# Designing a minibinder against a Chloroflexota ribonuclease P protein

The target was the protein component of ribonuclease P from Chloroflexota, part of the enzyme that trims precursor tRNAs. The site was mostly loops, with one strand residue among them.

Target sequence: MIAVRSSVRRRYRLRSKDRFQQVRRQGRSYKHRLVILVTLPNDLPYSRFGFTASRRIGNAVKRNRARRLMREAVRLRLGDIKPGWDAVFIARKPIVDATFHEVRAACEALLTQADLLQHPDPNAISPRSP

Starting binder, 94 residues: MRRRRLRLIRRIFRVMRKVDWDAEEGMDQLYLWIAKNLRYILRRGGRITPSSRDFGRTTVRALKILLRFLRKAGDRRNARLVRQIIKLMERLFA

Predicted complex (target, then binder):
């Protein structure tokens, strides 16, 4: 198995402000208590991911943690996520008190609902659905 | 024929080993996707499910987009190899 380098992973980040806003305006939404996922097809041979947390979540430390947890949840499943999609993960306020395990389960549930996750984790104990 | 599918998967992996998966942005994400799903089919003895066919359609679409990028970049070697993978993928799910 070829290891994915960290510098290459930065290429999967949705960095265009305009595209980020387009996905949020025109994409399809999937909601979980901890996270909202918004998806829009792209014309690329790979998927791109954006992570956001508004000031309503809390201070900068809490917002940075929320983004980091969602990013890590996606990173662990990168080989299972269908190519060709732009996906924005939006933290909701309850994420501040969530464990990584809970955030991972939320992201996986949302990706499954969006039909973007090819092999749902067979060891998933409790999907968190809205 | 499951034996024919297993031979096709092994041939796809042989061609994939020749590709420079760092040549264009996003190729390593696509490599992980293809490799993981093909290994899944191998572990199930070549059994094809509706999920496997969705993987095949998704992958061929993505590889055709990559092929256009490689041709535009003038990367003839990787373009040739990717075209071979597309054809083998299409045969696998035919």
């Amino acid at each position: 198995m070829i290891a994915v380098r960290s510098s290459v992973r930065r290429r999967y980040r949705l960095r265009s402000k305009d595209r980020f806003q387009q996905v949020r305006r025109q994409g399809r939404s999937y909601k979980h208590r901890l996270v909202i996922l918004v998806t829009l097809p792209n014309d690329l041979p790979y998927s791109r991911f954006g992570f956001t947390a508004s000031r309503r979540i809390g201070n900068a430390v809490k917002r940075n943690r929320a983004r980091r947890l969602m990013r890590e949840a996606v990173r662990l499943r990168l080989g299972d996520i269908k190519p060709g999609w732009d996906a924005v993960f939006i933290a909701r306020k309850p994420i501040v008190d969530a464990t990584f395990h809970e955030v991972r389960a939320a992201c996986e549930a949302l990706l499954t609902q969006a039909d973007l996750l090819q092999h749902p984790d067979p060891n998933a104990i409790s999907p968190r659905s809205p | 024929m499951r034996r024919r599918r297993l031979r096709l998967i092994r041939r796809i992996f042989r061609v994939m080993r020749k590709v420079d998966w760092d040549a264009e942005e996003g190729m390593d994400q696509l490599y992980l996707w293809i490799a993981k799903n093909l290994r899944y089919i191998l572990r199930r003895g070549g059994r094809i499910t509706p999920s496997s066919r969705d993987f095949g359609r998704t992958t061929v679409r993505a590889l055709k987009i990559l092929l256009r990028f490689l041709r535009k970049a003038g990367d003839r070697r990787n373009a040739r190899l990717v075209r071979q993978i597309i054809k083998l993928m299409e045969r696998l799910f035919a």

The binder faced the target's Y12, D43–S47, L78–P83 and Q118, mainly through helices 2 and 3. Every structure and binding outcome here came from computation, and none was measured. Each round changed the baseline, meaning the best design so far, and was compared with it.

## Helix 2 and the loop before it

Round 1 made Q29N/W33Y in helix 2, and predicted affinity stayed about level. The shorter N29 kept its contacts with the target's Y12 and L78 but no longer reached Y46 or S47. Y33 gave up packing on the target's D80 and added a hydrogen bond to Q118. The binder also shifted, so neither change could be judged separately. The baseline stood.

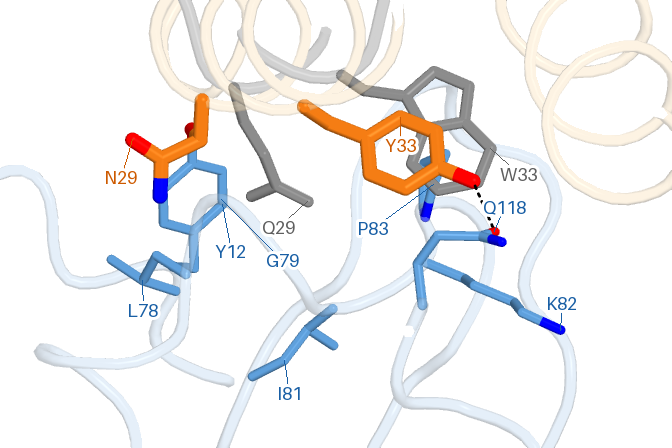
Q29N/W33Y with old side chains in gray, new ones in orange, and target residues including Y12, P83 and Q118 in blue. Here and below, any dashes link polar atoms that lie close in one sampled model; the text follows the consensus of the predictions, so the two can differ.

Round 2 brought D22N/N37Q, which increased predicted affinity and became the baseline. Loop position 22 had no lasting target contact either way. In helix 2, N37 had only grazed the target, whereas the longer Q37 hydrogen-bonded to the G79 backbone and D80 and rested against Q118. That extra reach is a plausible explanation, though N37Q was never tested alone.

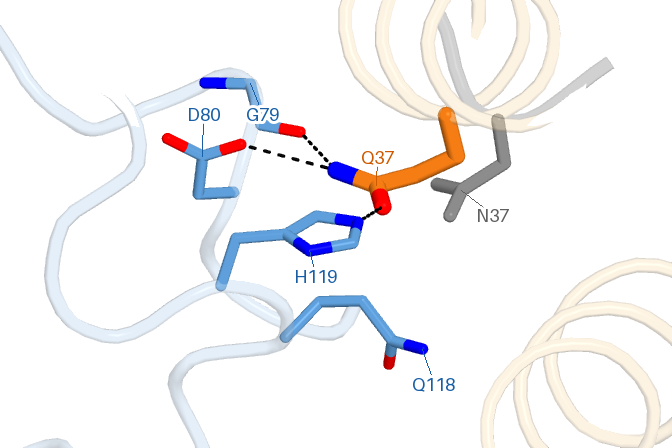
N37Q beside the target's G79, D80 and Q118.

With G26R in round 3, predicted affinity decreased. The loop glycine had brushed the target's Y12 and Y46. Arginine lay against Y46, but the binder moved and its E25 lost a salt bridge to the target's R15. A bulky positive residue may sit poorly near the target's own arginines, or the loop may need glycine's flexibility. G26 stayed.

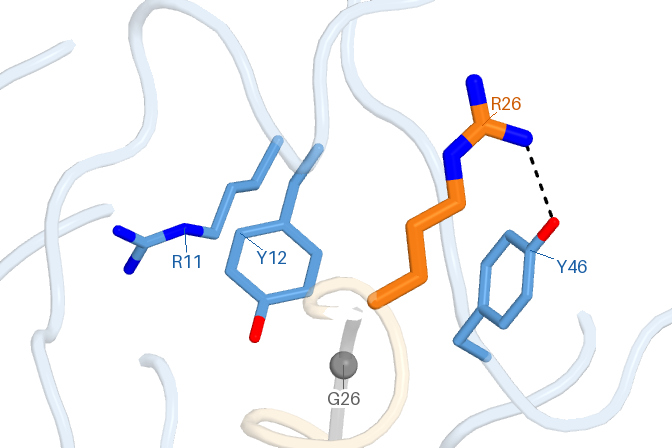
G26R with the target's R11, Y12 and Y46.

Round 4, N22Q, left predicted affinity essentially unchanged. The longer amide went from no stable contact to skimming the target's I2, apparently too little to matter. N22 remained.

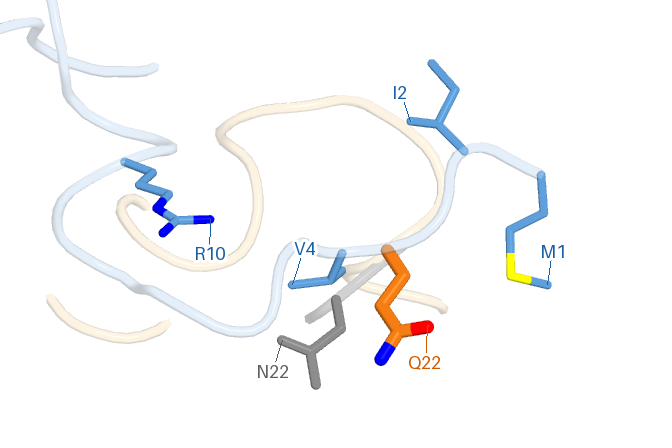
N22Q near the target's M1, I2 and V4.

Round 5 tried W33Y by itself, and predicted affinity increased. Like tryptophan, tyrosine covered the target's I81, K82, P83 and Q118. It lost the D80 contact, but hydrogen-bonded to Q118, a natural job for a ring carrying a hydroxyl. Y33 joined the baseline. In hindsight, Q29N may have masked this benefit in round 1, although the background also differed.

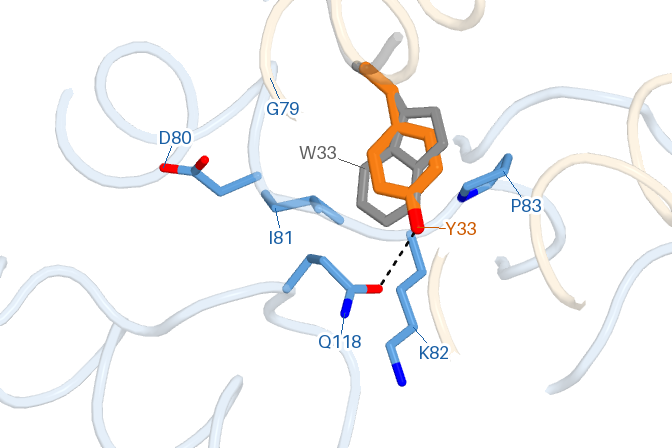
W33Y against the target's I81, K82, P83 and Q118.

Round 6 combined Q29R/K36P, and predicted affinity decreased sharply. R29 still touched the target's Y12 and L78 but lost glutamine's hydrogen bonds and its contacts with Y46 and S47. P36 gave up lysine's packing and its salt bridge to the target's D80, while the binder's Q37 lost its bond to G79. Proline can also distort a helix. Either change could have been responsible, and both were discarded.

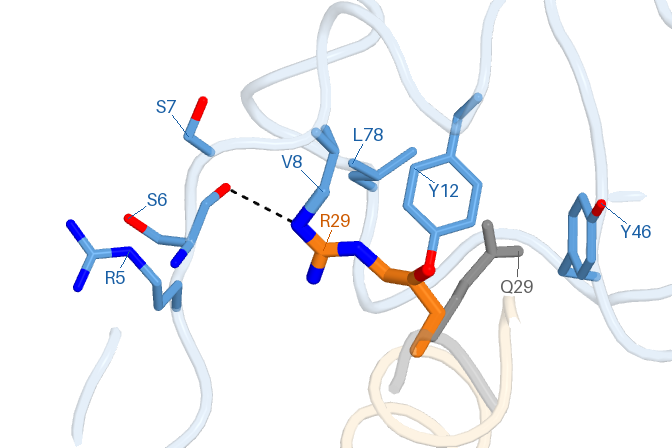
Q29R among target residues including Y12, Y46 and L78.

In round 7, Q29F increased predicted affinity and was carried forward. Glutamine's hydrogen bonds to the target's Y12 and S47 disappeared. The ring, however, still packed against Y12, Y46, S47 and L78, and extended to F49, I81, K82 and P83. Filling this largely hydrophobic pocket seems to have been worth more than the polar bonds.

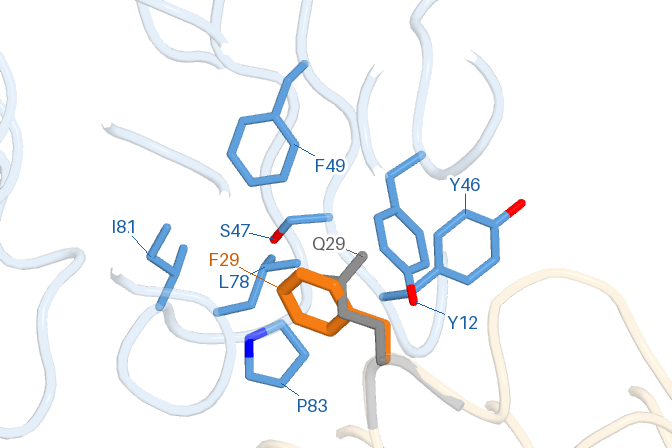
Q29F amid the target's Y12, Y46, F49, L78 and I81.

## Helix 1, helix 3 and the neighbouring loop

Round 8 made R5N/K18R in helix 1, with no clear effect on predicted affinity. Neither position engaged the target consistently before or after, which fits the result. The pair was not kept.

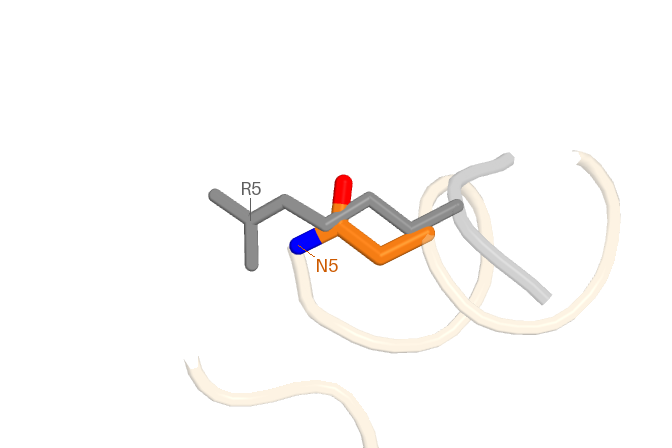
R5N, with no target residue close enough to draw.

Predicted affinity also held steady for R61S in round 9. On helix 3, neither arginine nor serine made a persistent target contact, so the lost charge apparently mattered little. The baseline kept R61.

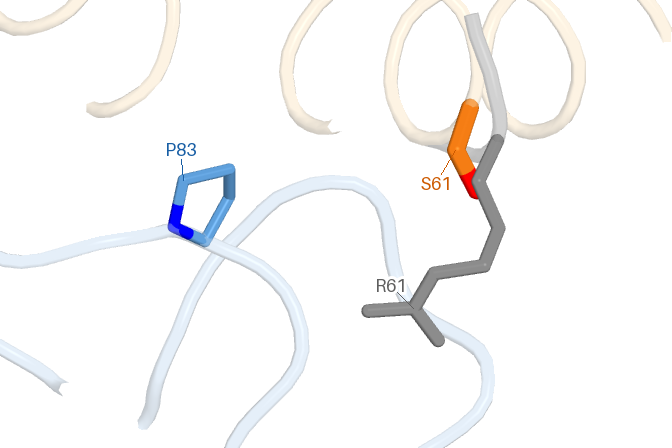
R61S and the target's P83.

Round 10 paired E25A/D54E, and predicted affinity decreased. In the loop, alanine removed the salt bridge to the target's R15 and only brushed Y46. On helix 3, E54 preserved the bridge to the target's K82 but lay near the similarly charged D115. Lost attraction and added repulsion are both plausible causes, and a new salt bridge from the binder's R44 to the target's D121 did not compensate. Both changes were dropped.

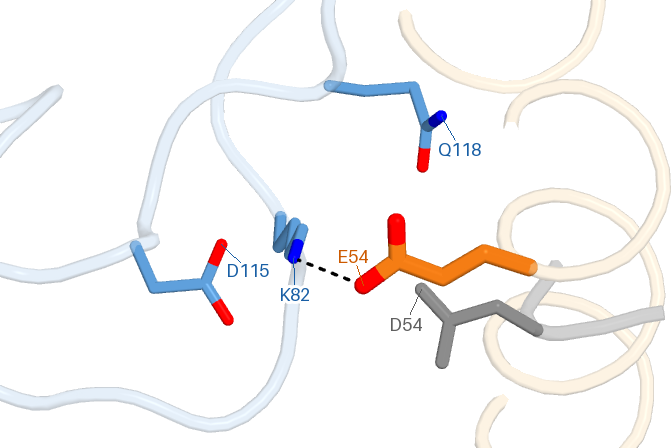
D54E with the target's K82, D115 and Q118.

I65V, in round 11, gave about the same predicted affinity. The smaller valine on helix 3 lost the target's D43 but still rested on L44 and P45, suggesting that those nonpolar contacts were enough. I65 was retained.

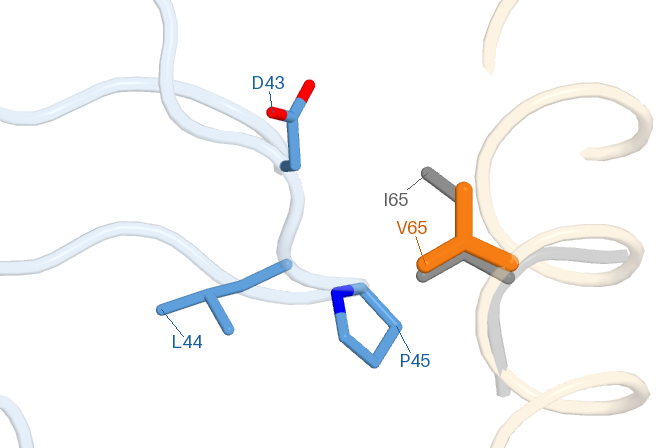
I65V next to the target's D43, L44 and P45.

Round 12 tested D54Q, which decreased predicted affinity. The salt bridge to the target's K82 became a hydrogen bond from a neutral amide. Since contact survived, the missing negative charge was the likely cause. D54 stayed.

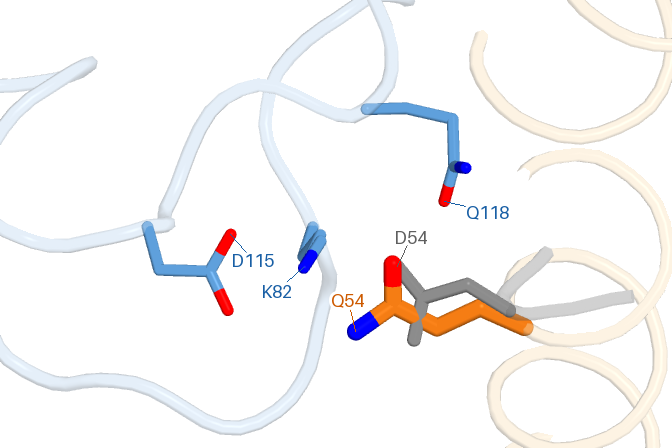
D54Q with the target's K82, D115 and Q118.

## Across helices 2 and 3

Round 13 introduced Y33I, and predicted affinity decreased by a wide margin. Isoleucine touched the target's G79 and P83, but lost I81, K82 and the hydrogen bond to Q118. The binder shifted, its F29 lost the target's I81 and K82, and its Q37 lost the G79 bond. The aromatic ring therefore seemed to help seat its neighbours too, and Y33 was kept.

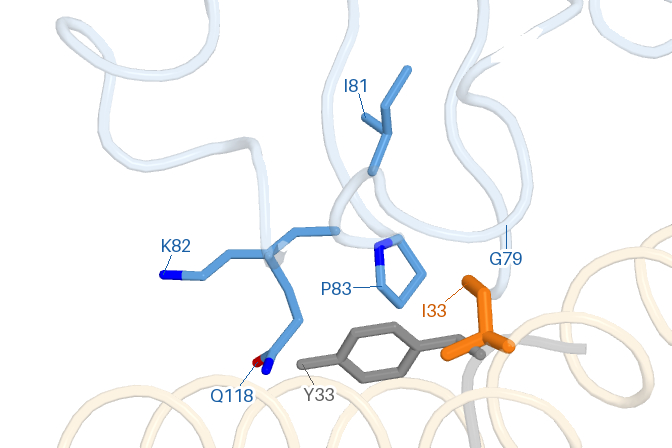
Y33I among the target's G79, I81, K82, P83 and Q118.

After F69M in round 14, predicted affinity barely moved. Methionine on helix 3 kept contact with the target's P45 and let go of L44, so a ring appeared optional at this end of the interface. F69 remained in the baseline.

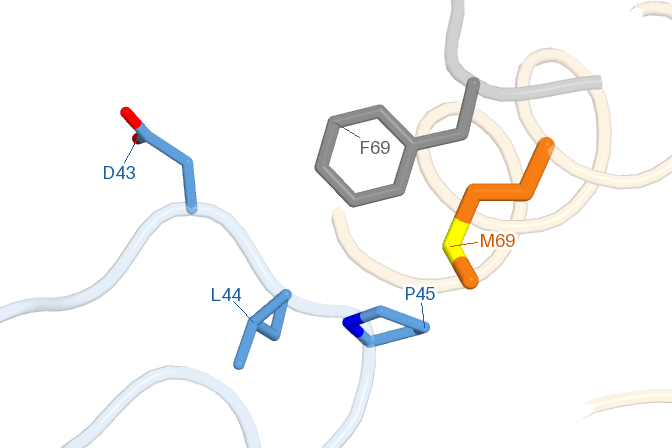
F69M beside the target's D43, L44 and P45.

Round 15, D54A, decreased predicted affinity and was set aside. Alanine could not pair with the target's K82 and merely grazed Q118. Together with D54Q, this pointed to the value of an acidic side chain here.

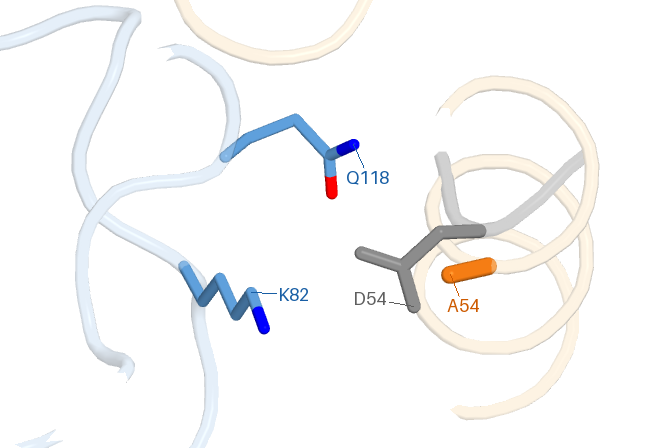
D54A with the target's K82 and Q118.

F29M came in round 16, and predicted affinity decreased. Methionine held on to the target's Y12, Y46 and L78 but lost S47, F49 and I81–P83. A slim, flexible chain probably could not fill the space of a broad ring, and F29 stayed.

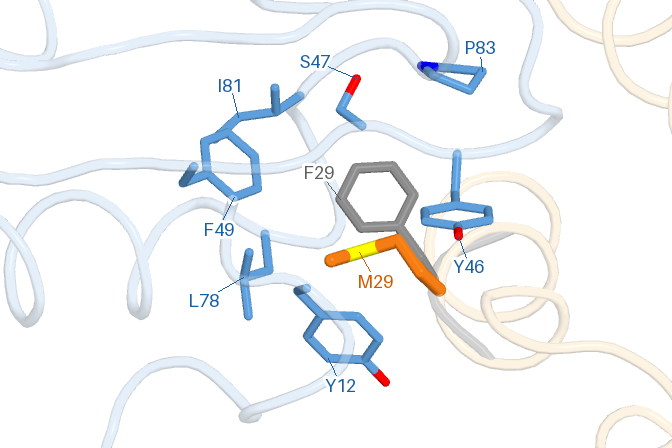
F29M amid the target's Y12, Y46, F49, L78 and I81.

Round 17 made F29I, and predicted affinity decreased here as well. Of the target residues that phenylalanine had covered, the short, branched isoleucine packed only against Y12. Hydrophobicity apparently needed to come with size and reach, so the baseline stood.

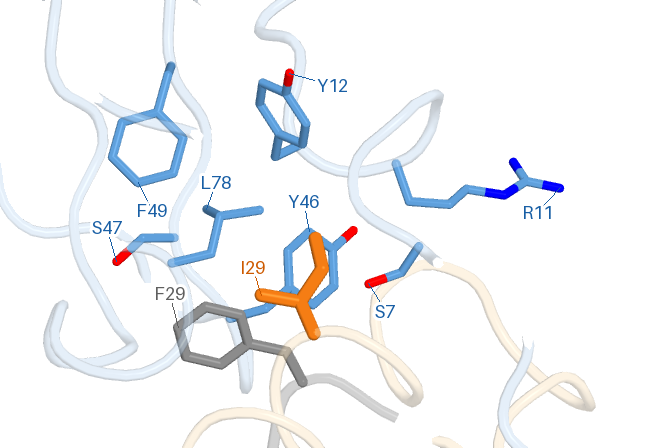
F29I with target residues including Y12, Y46, F49 and L78.

In round 18, Y40H left predicted affinity roughly where it was. The helix 2 tyrosine had no stable target contact, while histidine leaned on the target's P120. That peripheral contact brought no evident benefit, and the change was not adopted.

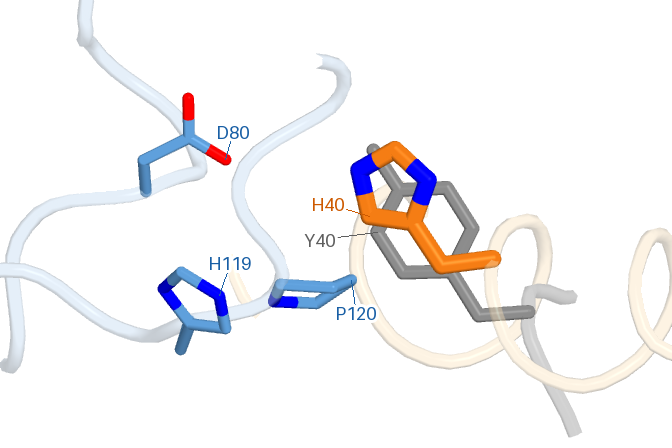
Y40H near the target's D80, H119 and P120.

## The interface as a whole

The best design was the one from round 7, carrying D22N/Q29F/W33Y/N37Q. Its predicted affinity was far higher than the starting binder's, and its interface was modelled with confidence.

Final binder: MRRRRLRLIRRIFRVMRKVDWNAEEGMDFLYLYIAKQLRYILRRGGRITPSSRDFGRTTVRALKILLRFLRKAGDRRNARLVRQIIKLMERLFA

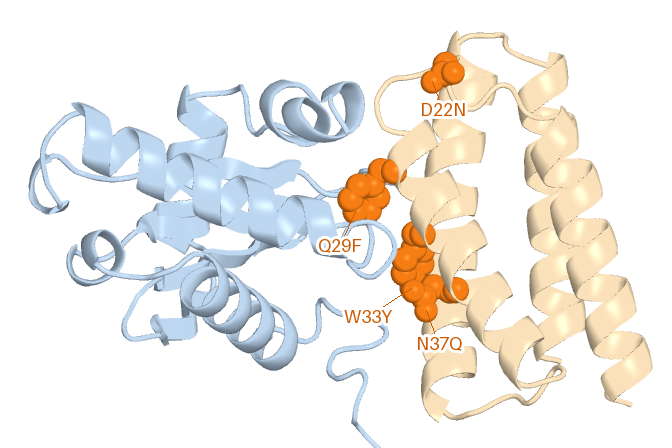
The final complex, with the target in pale blue, the binder in pale orange and side chains that differ from the start as orange spheres.

The predictions favored a pair of aromatic residues on binder helix 2. Position 29 did best with phenylalanine in the pocket lined by the target's Y12, Y46, F49, L78 and I81. Position 33 did best with tyrosine, lying across the target's I81–P83 and hydrogen-bonding to Q118.

Around that core, they favored aspartate at binder position 54, opposite the target's K82. The binder's Q37 and K36 at the target's G79 and D80, and its E25 opposite R15, also look worth preserving, although each was changed only alongside another residue. Nonpolar residues at binder positions 65 and 69 covered the target's L44 and P45, with some freedom in size and shape. The changes tried at binder positions 5, 18, 22, 40 and 61 showed no clear effect of their own.

The predictions argued against replacing either core ring with an aliphatic side chain, neutralizing position 54, putting arginine at 26, or making the combinations Q29R/K36P and E25A/D54E.